The target is a putative gamma-glutamylcyclotransferase from Reinekea blandensis. Its binding site combines loops, helices and strands that present acidic and aromatic side chains. The binder is a 63-residue minibinder with three helices and a C-terminal tail.

Target sequence: MTESTMTHVFTYGTLMDAQIMADVCQARFQSTPATLSAFRRRRVVDEPYPAITPDASETVEGLLYTDVSLDALKRLDHFEGPLYDRQIVTVIDQQGQLQTAEAYVLRPENIAQLSDELWTLDWFQEQGRSLFVNEYRGFRDR

Starting binder sequence: SEEEKEFIFLKLYIAVKAIKRKLKLNLDKEDLFEMAFAIYVALGYSEDDRDDLEDFFYNRGGA

Predicted complex (target, then binder):
């Protein structure tokens, strides 16, 4: 495979759930914990999922998926939609190494959709996941 | 295009969420979809887009 067909993707919300990531991408990728500095994560207004925006004082913990294919990236772009823009970021892996990845960052024109409520993986796993994944009507037949 | 339809629909959904909050309406997510879709059609877009917009609306997003 060539380097031009693969990229790394940093996730910080629902895609940290490996089954959700696999369902969206129709493939599975290796992942490792990583952090993204100078962004804050908050819940999107009235949604079970979060977004991030620049904030020099905060750090976001998430997962770095490695070697994500172009086909998977197209599926991710469709899944995330126009609320976010996909941007190149630098994250720090567990070995302290800087890794170039892409992340879905709230588009500035949608800033009013970012609430002050914290979004956490624990809350999502306990309560928000069923609101989000559940059978979604479009992933299955009608 | 499909991306244009999704962008427009997202803006309509954001607007109906804002109305729900301002007027303190007791609306669930299906109600918000139907309101946004009603406006979508009223603005001149096709009713035939419904299935694609349902897939978009109910199967996104969250980084």
């Amino acid at each position: 495979m060539t380097e031009s067909t693969m990229t790394h993707v940093f996730t910080y919300g629902t895609l940290m759930d490996a089954q959700i990531m696999a369902d969206v991408c129709q493939a599975r990728f290796q992942s490792t914990p990583a952090t993204l500095s100078a962004f804050r994560r908050r819940r999107v207004v009235d949604e079970p999922y979060p977004a991030i925006t620049p904030d020099a004082s905060e750090t976001v913990e998430g997962l770095l998926y490695t070697d994500v294919s172009l086909d998977a990236l197209k599926r991710l772009d469709h899944f995330e939609g126009p609320l976010y823009d996909r941007q190149i970021v630098t994250v720090i892996d567990q070995q302290g190494q800087l890794q170039t990845a892409e992340a879905y960052v709230l588009r500035p024109e949608n800033i009013a959709q970012l609430s002050d409520e914290l979004w956490t993986l624990d809350w999502f796993q306990e309560q928000g996941r069923s609101l989000f994944v559940n059978e979604y009507r479009g992933f299955r037949d009608r | 295009s499909e991306e244009e339809k999704e962008f427009i629909f997202l803006k309509l959904y954001i607007a109906v969420k804002a109305i729900k909050r301002k007027l303190k309406l007791n609306l669930d997510k299906e109600d918000l979809f139907e309101m946004a879709f009603a406006i979508y059609v009223a603005l001149g877009y096709s009713e035939d887009d419904r299935d694609d917009l349902e897939d978009f609306f109910y199967n996104r997003g969250g980084a």

The site includes target residues T11 to L15, an acidic loop bearing D46 and E47, the stretch from H78 to Y84, Q113, and several residues between F132 and R142. All structures and outcomes described here are computed predictions, not experimental measurements. Each design is compared with the parent sequence, meaning the best one up to that point.

## Design 1: K17M

K17M is predicted to reduce binding. In the parent sequence, K17 on binder helix 1 forms a salt bridge with target E47 and hydrogen bonds to target Q113 and the V45 backbone. Methionine has a similar length but lacks the charged amine these interactions need, which probably explains the loss. The variant cannot be placed reliably on the target and is not kept.

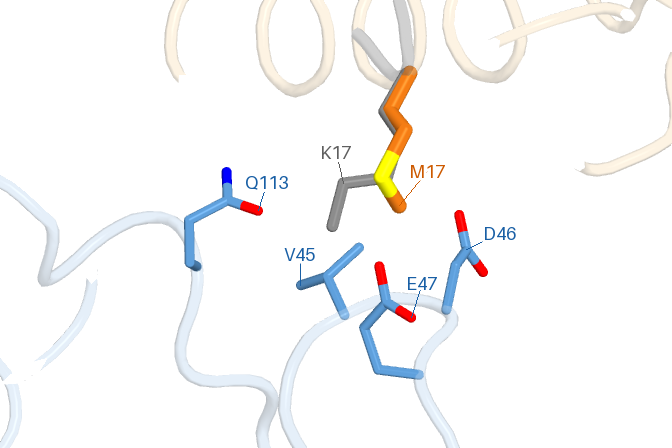
K17M laid onto the parent pose, with the old side chain in gray, the new one in orange and target V45, D46, E47 and Q113 in blue. Each close-up shows one of several predicted models, with close polar atoms joined by dashes; the text counts only contacts that most of the models share.

## Design 2: Y58F

The Y58F variant is predicted to bind the target about as well as the parent sequence. Y58, on binder helix 3, only grazes target Y136 and R137. Phenylalanine, which lacks the hydroxyl, rests against R137 and shares a backbone hydrogen bond with it, while binder R60 gains a hydrogen bond to the target E80 backbone. These additions bring no clear benefit, and Y58 stays.

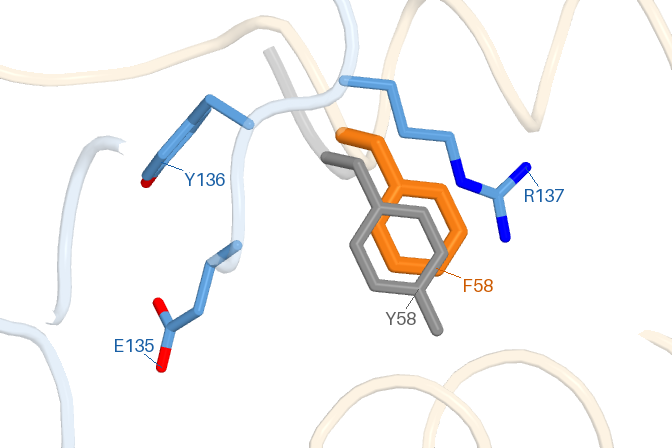
Y58F beside target E135, Y136 and R137.

## Design 3: I14Q

If I14Q is applied to the binder, binding is expected to stay flat. Both isoleucine and glutamine lie against target Q113 from helix 1, suggesting that this contact does not require a hydrophobic side chain. The parent sequence is unchanged.

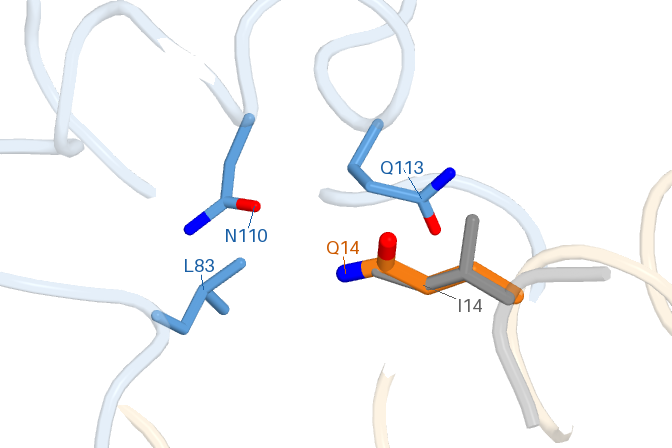
I14Q with target L83, N110 and Q113.

## Design 4: G62F

For G62F, the prediction is reduced binding. G62, in the binder tail, uses its backbone to hydrogen bond with target T14 and E80. A bulky ring plausibly prevents so close an approach, although the variant yields no dependable pose in which to check this. Glycine is retained.

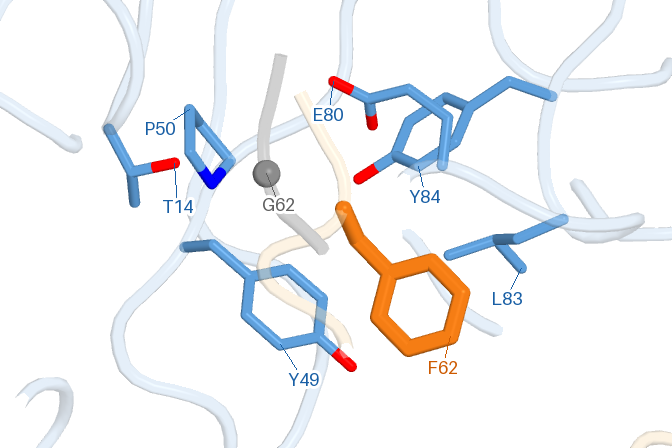
G62F among target T14, Y49, P50, E80, L83 and Y84.

## Design 5: Y13K

The Y13K variant is predicted to bind the target far better. On binder helix 1, Y13 leans on target E47 and hydrogen bonds to it, whereas K13 forms a salt bridge with the same carboxylate. A positive charge probably suits this acidic loop better than a neutral ring does.

Other shifts may contribute: binder E6 now contacts target P82, binder R60 contacts target F79, and the binder G61 backbone hydrogen bonds to target Y136. Binder K17 loses its hydrogen bond to target Q113. Y13K is carried forward into the parent sequence.

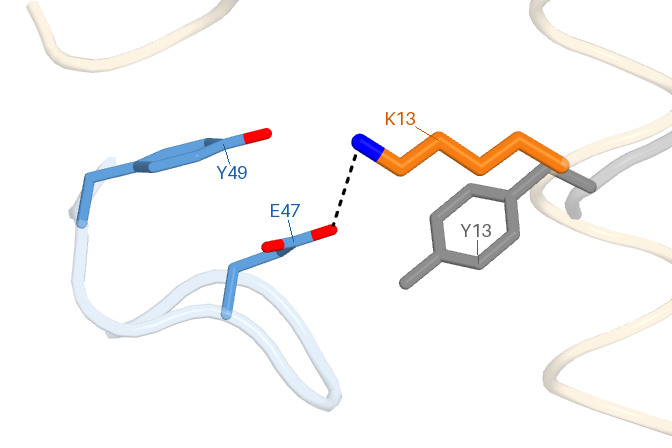
Y13K next to target E47 and Y49.

## Design 6: R60E

With R60E applied, predicted binding goes down. R60 in the binder tail lies against target H78 and F79 and hydrogen bonds to the H78 backbone, while its own backbone bonds to target Y136. Glutamate instead sits against target F132 and Y136, close to the like charges of E47 and E135, so repulsion is a likely cause.

The salt bridge from binder K13 to target E47 is also lost, and binder N59 trades its hydrogen bonds to the target backbone at R137 and G138 for one at H78. The mutation is dropped.

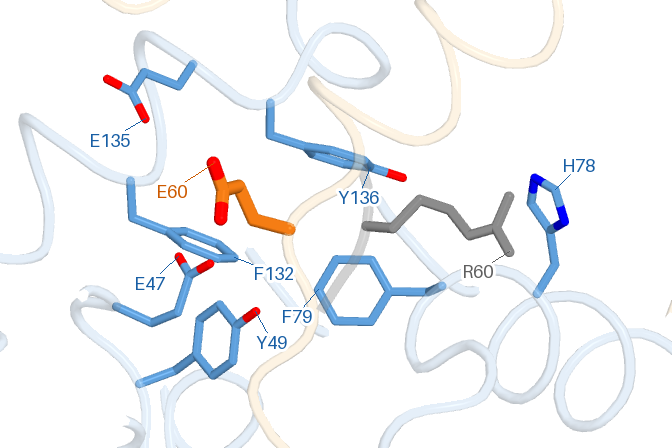
R60E with target E47, Y49, H78, F79, F132, E135 and Y136.

## Design 7: G62E

G62E is predicted to reduce binding sharply. The glycine backbone's hydrogen bonds to target T14 and E80 give way to packing of the glutamate against target T14, Y49, F79 and F132. The tail rearranges, with binder A63 exchanging its backbone bond to target Y12 for one to T14.

Together with G62F, this suggests that the position has little room for a large side chain, whether aromatic or acidic. A negative charge near target E80 may add to the cost. G62 is again retained.

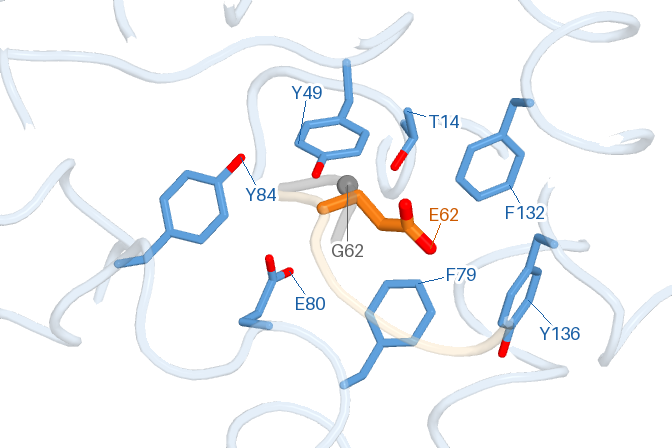
G62E among target T14, Y49, F79, E80, Y84, F132 and Y136.

## Design 8: Y58F with K13 present

The Y58F variant, now built on the parent sequence containing K13, has about the same modelled binding as that parent. Either ring contacts target R137, and the backbone hydrogen bond to that residue persists. The hydroxyl appears dispensable in both backgrounds, but removing it offers nothing, so Y58 remains.

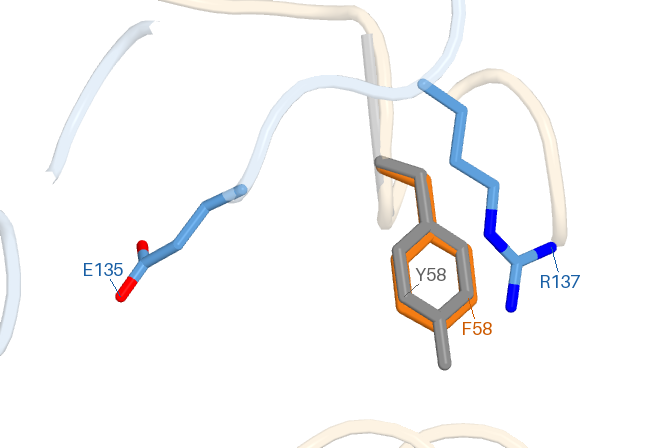
Y58F beside target E135 and R137.

## Design 9: R21N

If R21N is introduced, binding is expected to go up. R21, on binder helix 1, forms a salt bridge with target D46. The shorter asparagine hydrogen bonds to D46, and neighbouring binder K20 takes over the salt bridge. The benefit may come from giving D46 two partners in place of one.

Binder K17 also regains its hydrogen bond to target Q113, and binder E54 meets target F139. In the tail, N59 loses its bonds to the target R137 and G138 backbones, and R60 loses its bond to target Y136. R21N joins Y13K in the parent sequence.

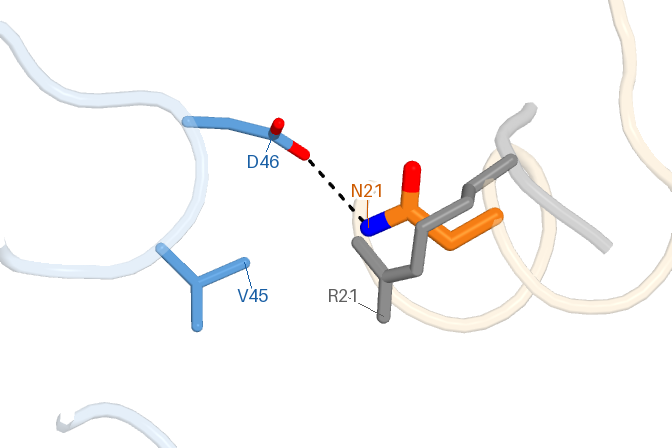
R21N next to target V45 and D46.

## Design 10: K29R

For K29R, the prediction is essentially no change in binding. From binder helix 2, lysine and arginine both form salt bridges with target E47 and E135. Arginine adds a contact with target F132, while binder E54 loses its contact with target F139. Either cation seems to serve between the two carboxylates, and K29 is kept.

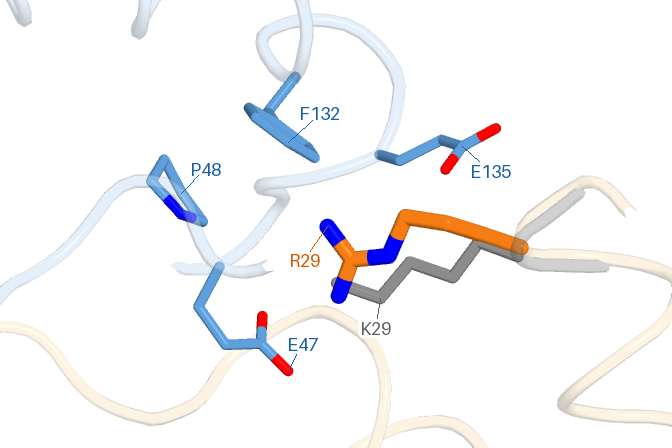
K29R with target E47, P48, F132 and E135.

## Design 11: G61I

The G61I variant is predicted to bind the target far worse. This tail position keeps its backbone hydrogen bond with target F79, and isoleucine adds packing against target Y49. However, binder A63 loses its backbone bond with target Y12, and binder K20 loses its salt bridge with target D46. The branched side chain may unseat the end of the tail, at a cost that outweighs the new contact. It is not carried forward.

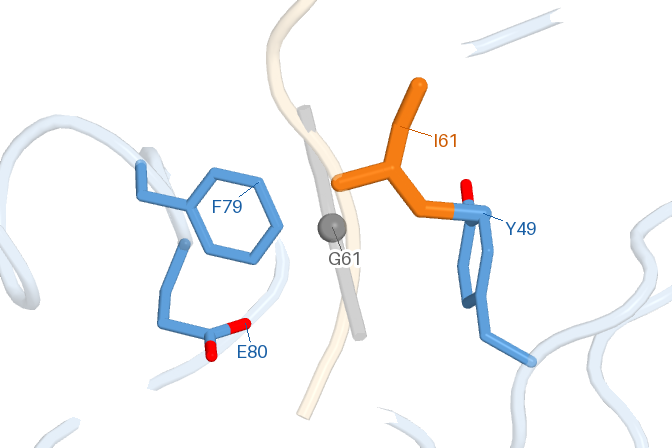
G61I beside target Y49, F79 and E80.

## Design 12: E54A

With E54A applied, computed binding stays flat. E54, on binder helix 3, rests on target F139 and forms a salt bridge with target R142, while alanine makes no lasting contact with the target. These interactions apparently add little, as is often true of ion pairs that compete with water. The parent sequence keeps E54.

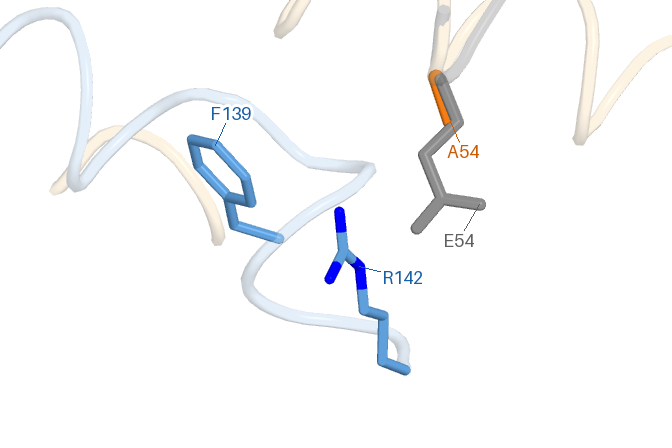
E54A with target F139 and R142.

## Design 13: E6D

E6D is predicted to have little effect on binding. The shorter aspartate on binder helix 1 preserves both the charge and the contact with target P82, which probably accounts for the tolerance. Binder E54 no longer touches target F139. The mutation is not adopted.

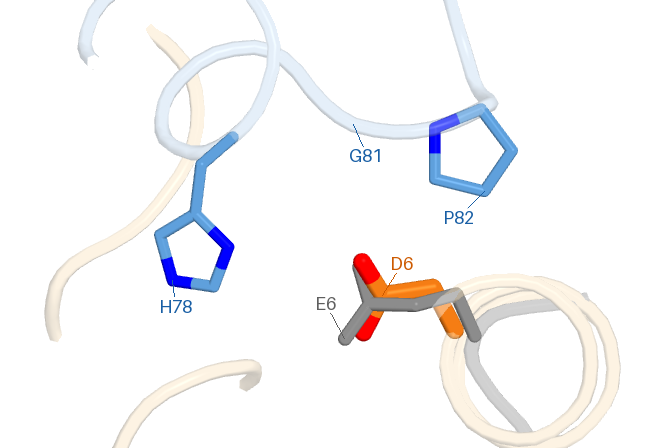
E6D near target H78, G81 and P82.

## Design 14: E34D

The E34D variant is modelled to bind about as well as the parent sequence. Neither acid at this position on binder helix 2 engages the target consistently. Elsewhere, binder N59 recovers its hydrogen bonds to the target R137 and G138 backbones and binder E54 loses contact with target F139, with no evident net effect. E34 stays.

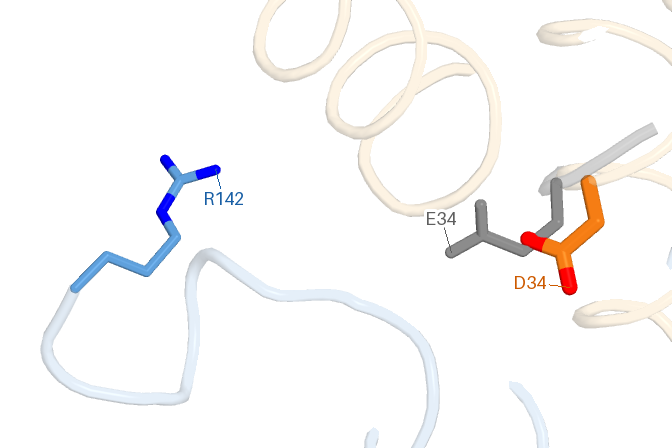
E34D with target R142.

## Design 15: D55I

If D55I is applied to the binder, binding is expected to go down. D55, on binder helix 3, only brushes target H78 and F139, and isoleucine has no persistent target contact. So small a difference in contacts does not explain the decline. The aspartate is retained.

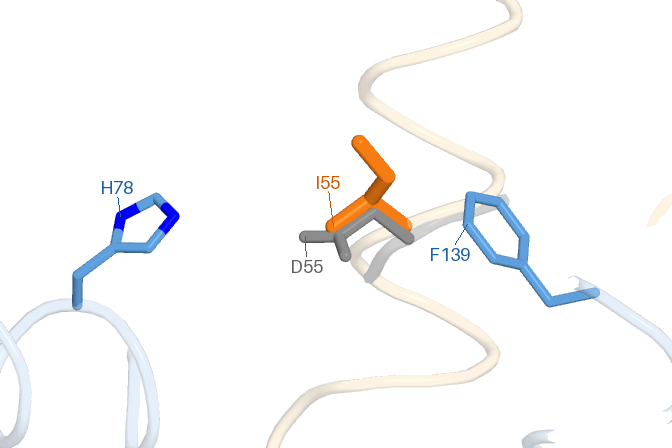
D55I near target H78 and F139.

## Design 16: S46D

For S46D, predicted binding is about unchanged. This binder loop position makes no stable contact with the target as either serine or aspartate. Binder K29 loses its salt bridge with target E47, a loss perhaps cushioned by binder K13 and K17, which pair with the same carboxylate. The parent sequence stands.

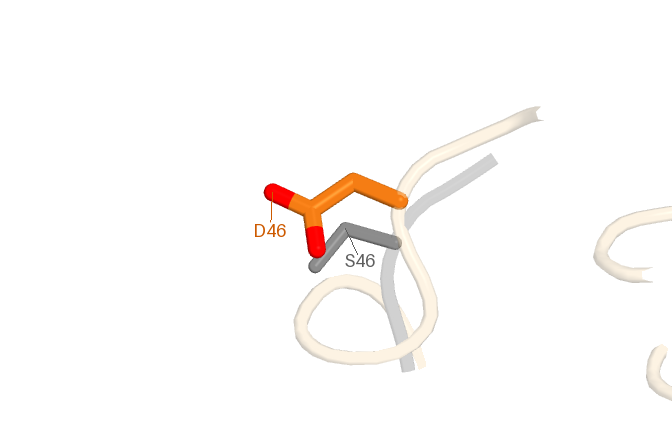
S46D on the binder, with no target residue close enough to be drawn.

## Design 17: I14V

The I14V variant is predicted to bind the target about the same. Valine keeps the contact with target Q113, as glutamine does, consistent with a permissive position on binder helix 1. Binder N59 gains hydrogen bonds to the target R137 and G138 backbones, and binder E54 parts from target F139. I14 is kept.

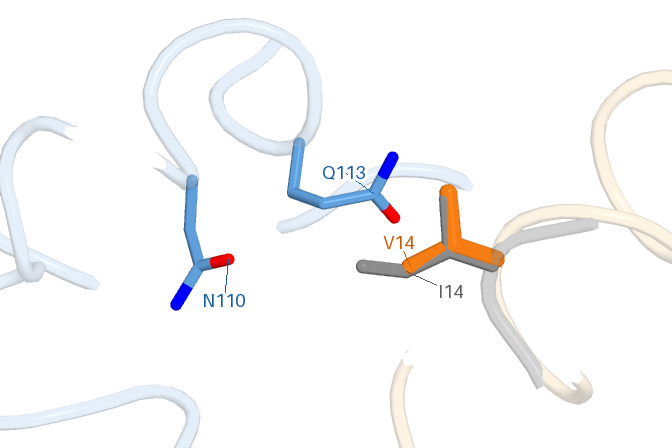
I14V beside target N110 and Q113.

## Final sequence and target preferences

The best design overall is design 9, which carries Y13K and R21N. It is predicted to bind far better than the starting sequence, and its interface is modelled with confidence.

Final binder sequence: SEEEKEFIFLKLKIAVKAIKNKLKLNLDKEDLFEMAFAIYVALGYSEDDRDDLEDFFYNRGGA

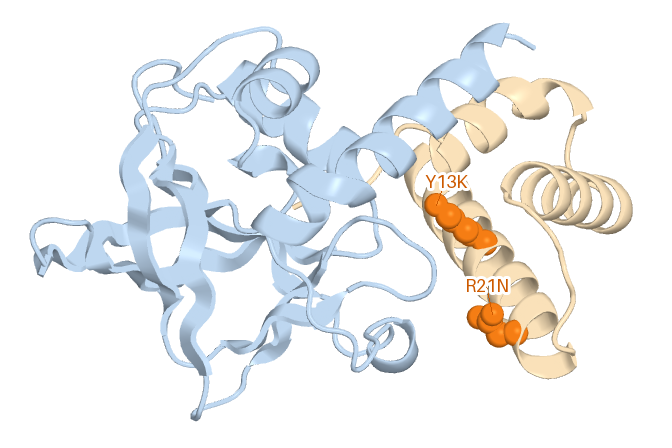
The final complex, with the target in pale blue, the binder in pale orange and the mutated binder side chains K13 and N21 as orange spheres.

The predictions favor a binder that meets the target's acidic loop with positive charges and hydrogen bond donors. Binder K13 and K17 pair with target E47, and either lysine or arginine at binder position 29 spans target E47 and E135. At target D46, the preferred arrangement is a short polar residue at binder position 21 with a salt bridge from K20. Binder F7, L10 and F56 supply hydrophobic packing around target P82, although no mutation tests their importance.

The predictions also favor a slim tail whose backbone can hydrogen bond to target Y12, G13, T14, F79 and E80. This means glycine at binder positions 61 and 62, preceded by an arginine that lies against target H78 and F79. Binder positions 6, 14, 34, 46, 54 and 58 tolerate the substitutions examined. The changes to avoid, on these predictions, are large side chains at binder positions 61 and 62, an acid at 60, isoleucine at 55 and loss of the charged amine at 17.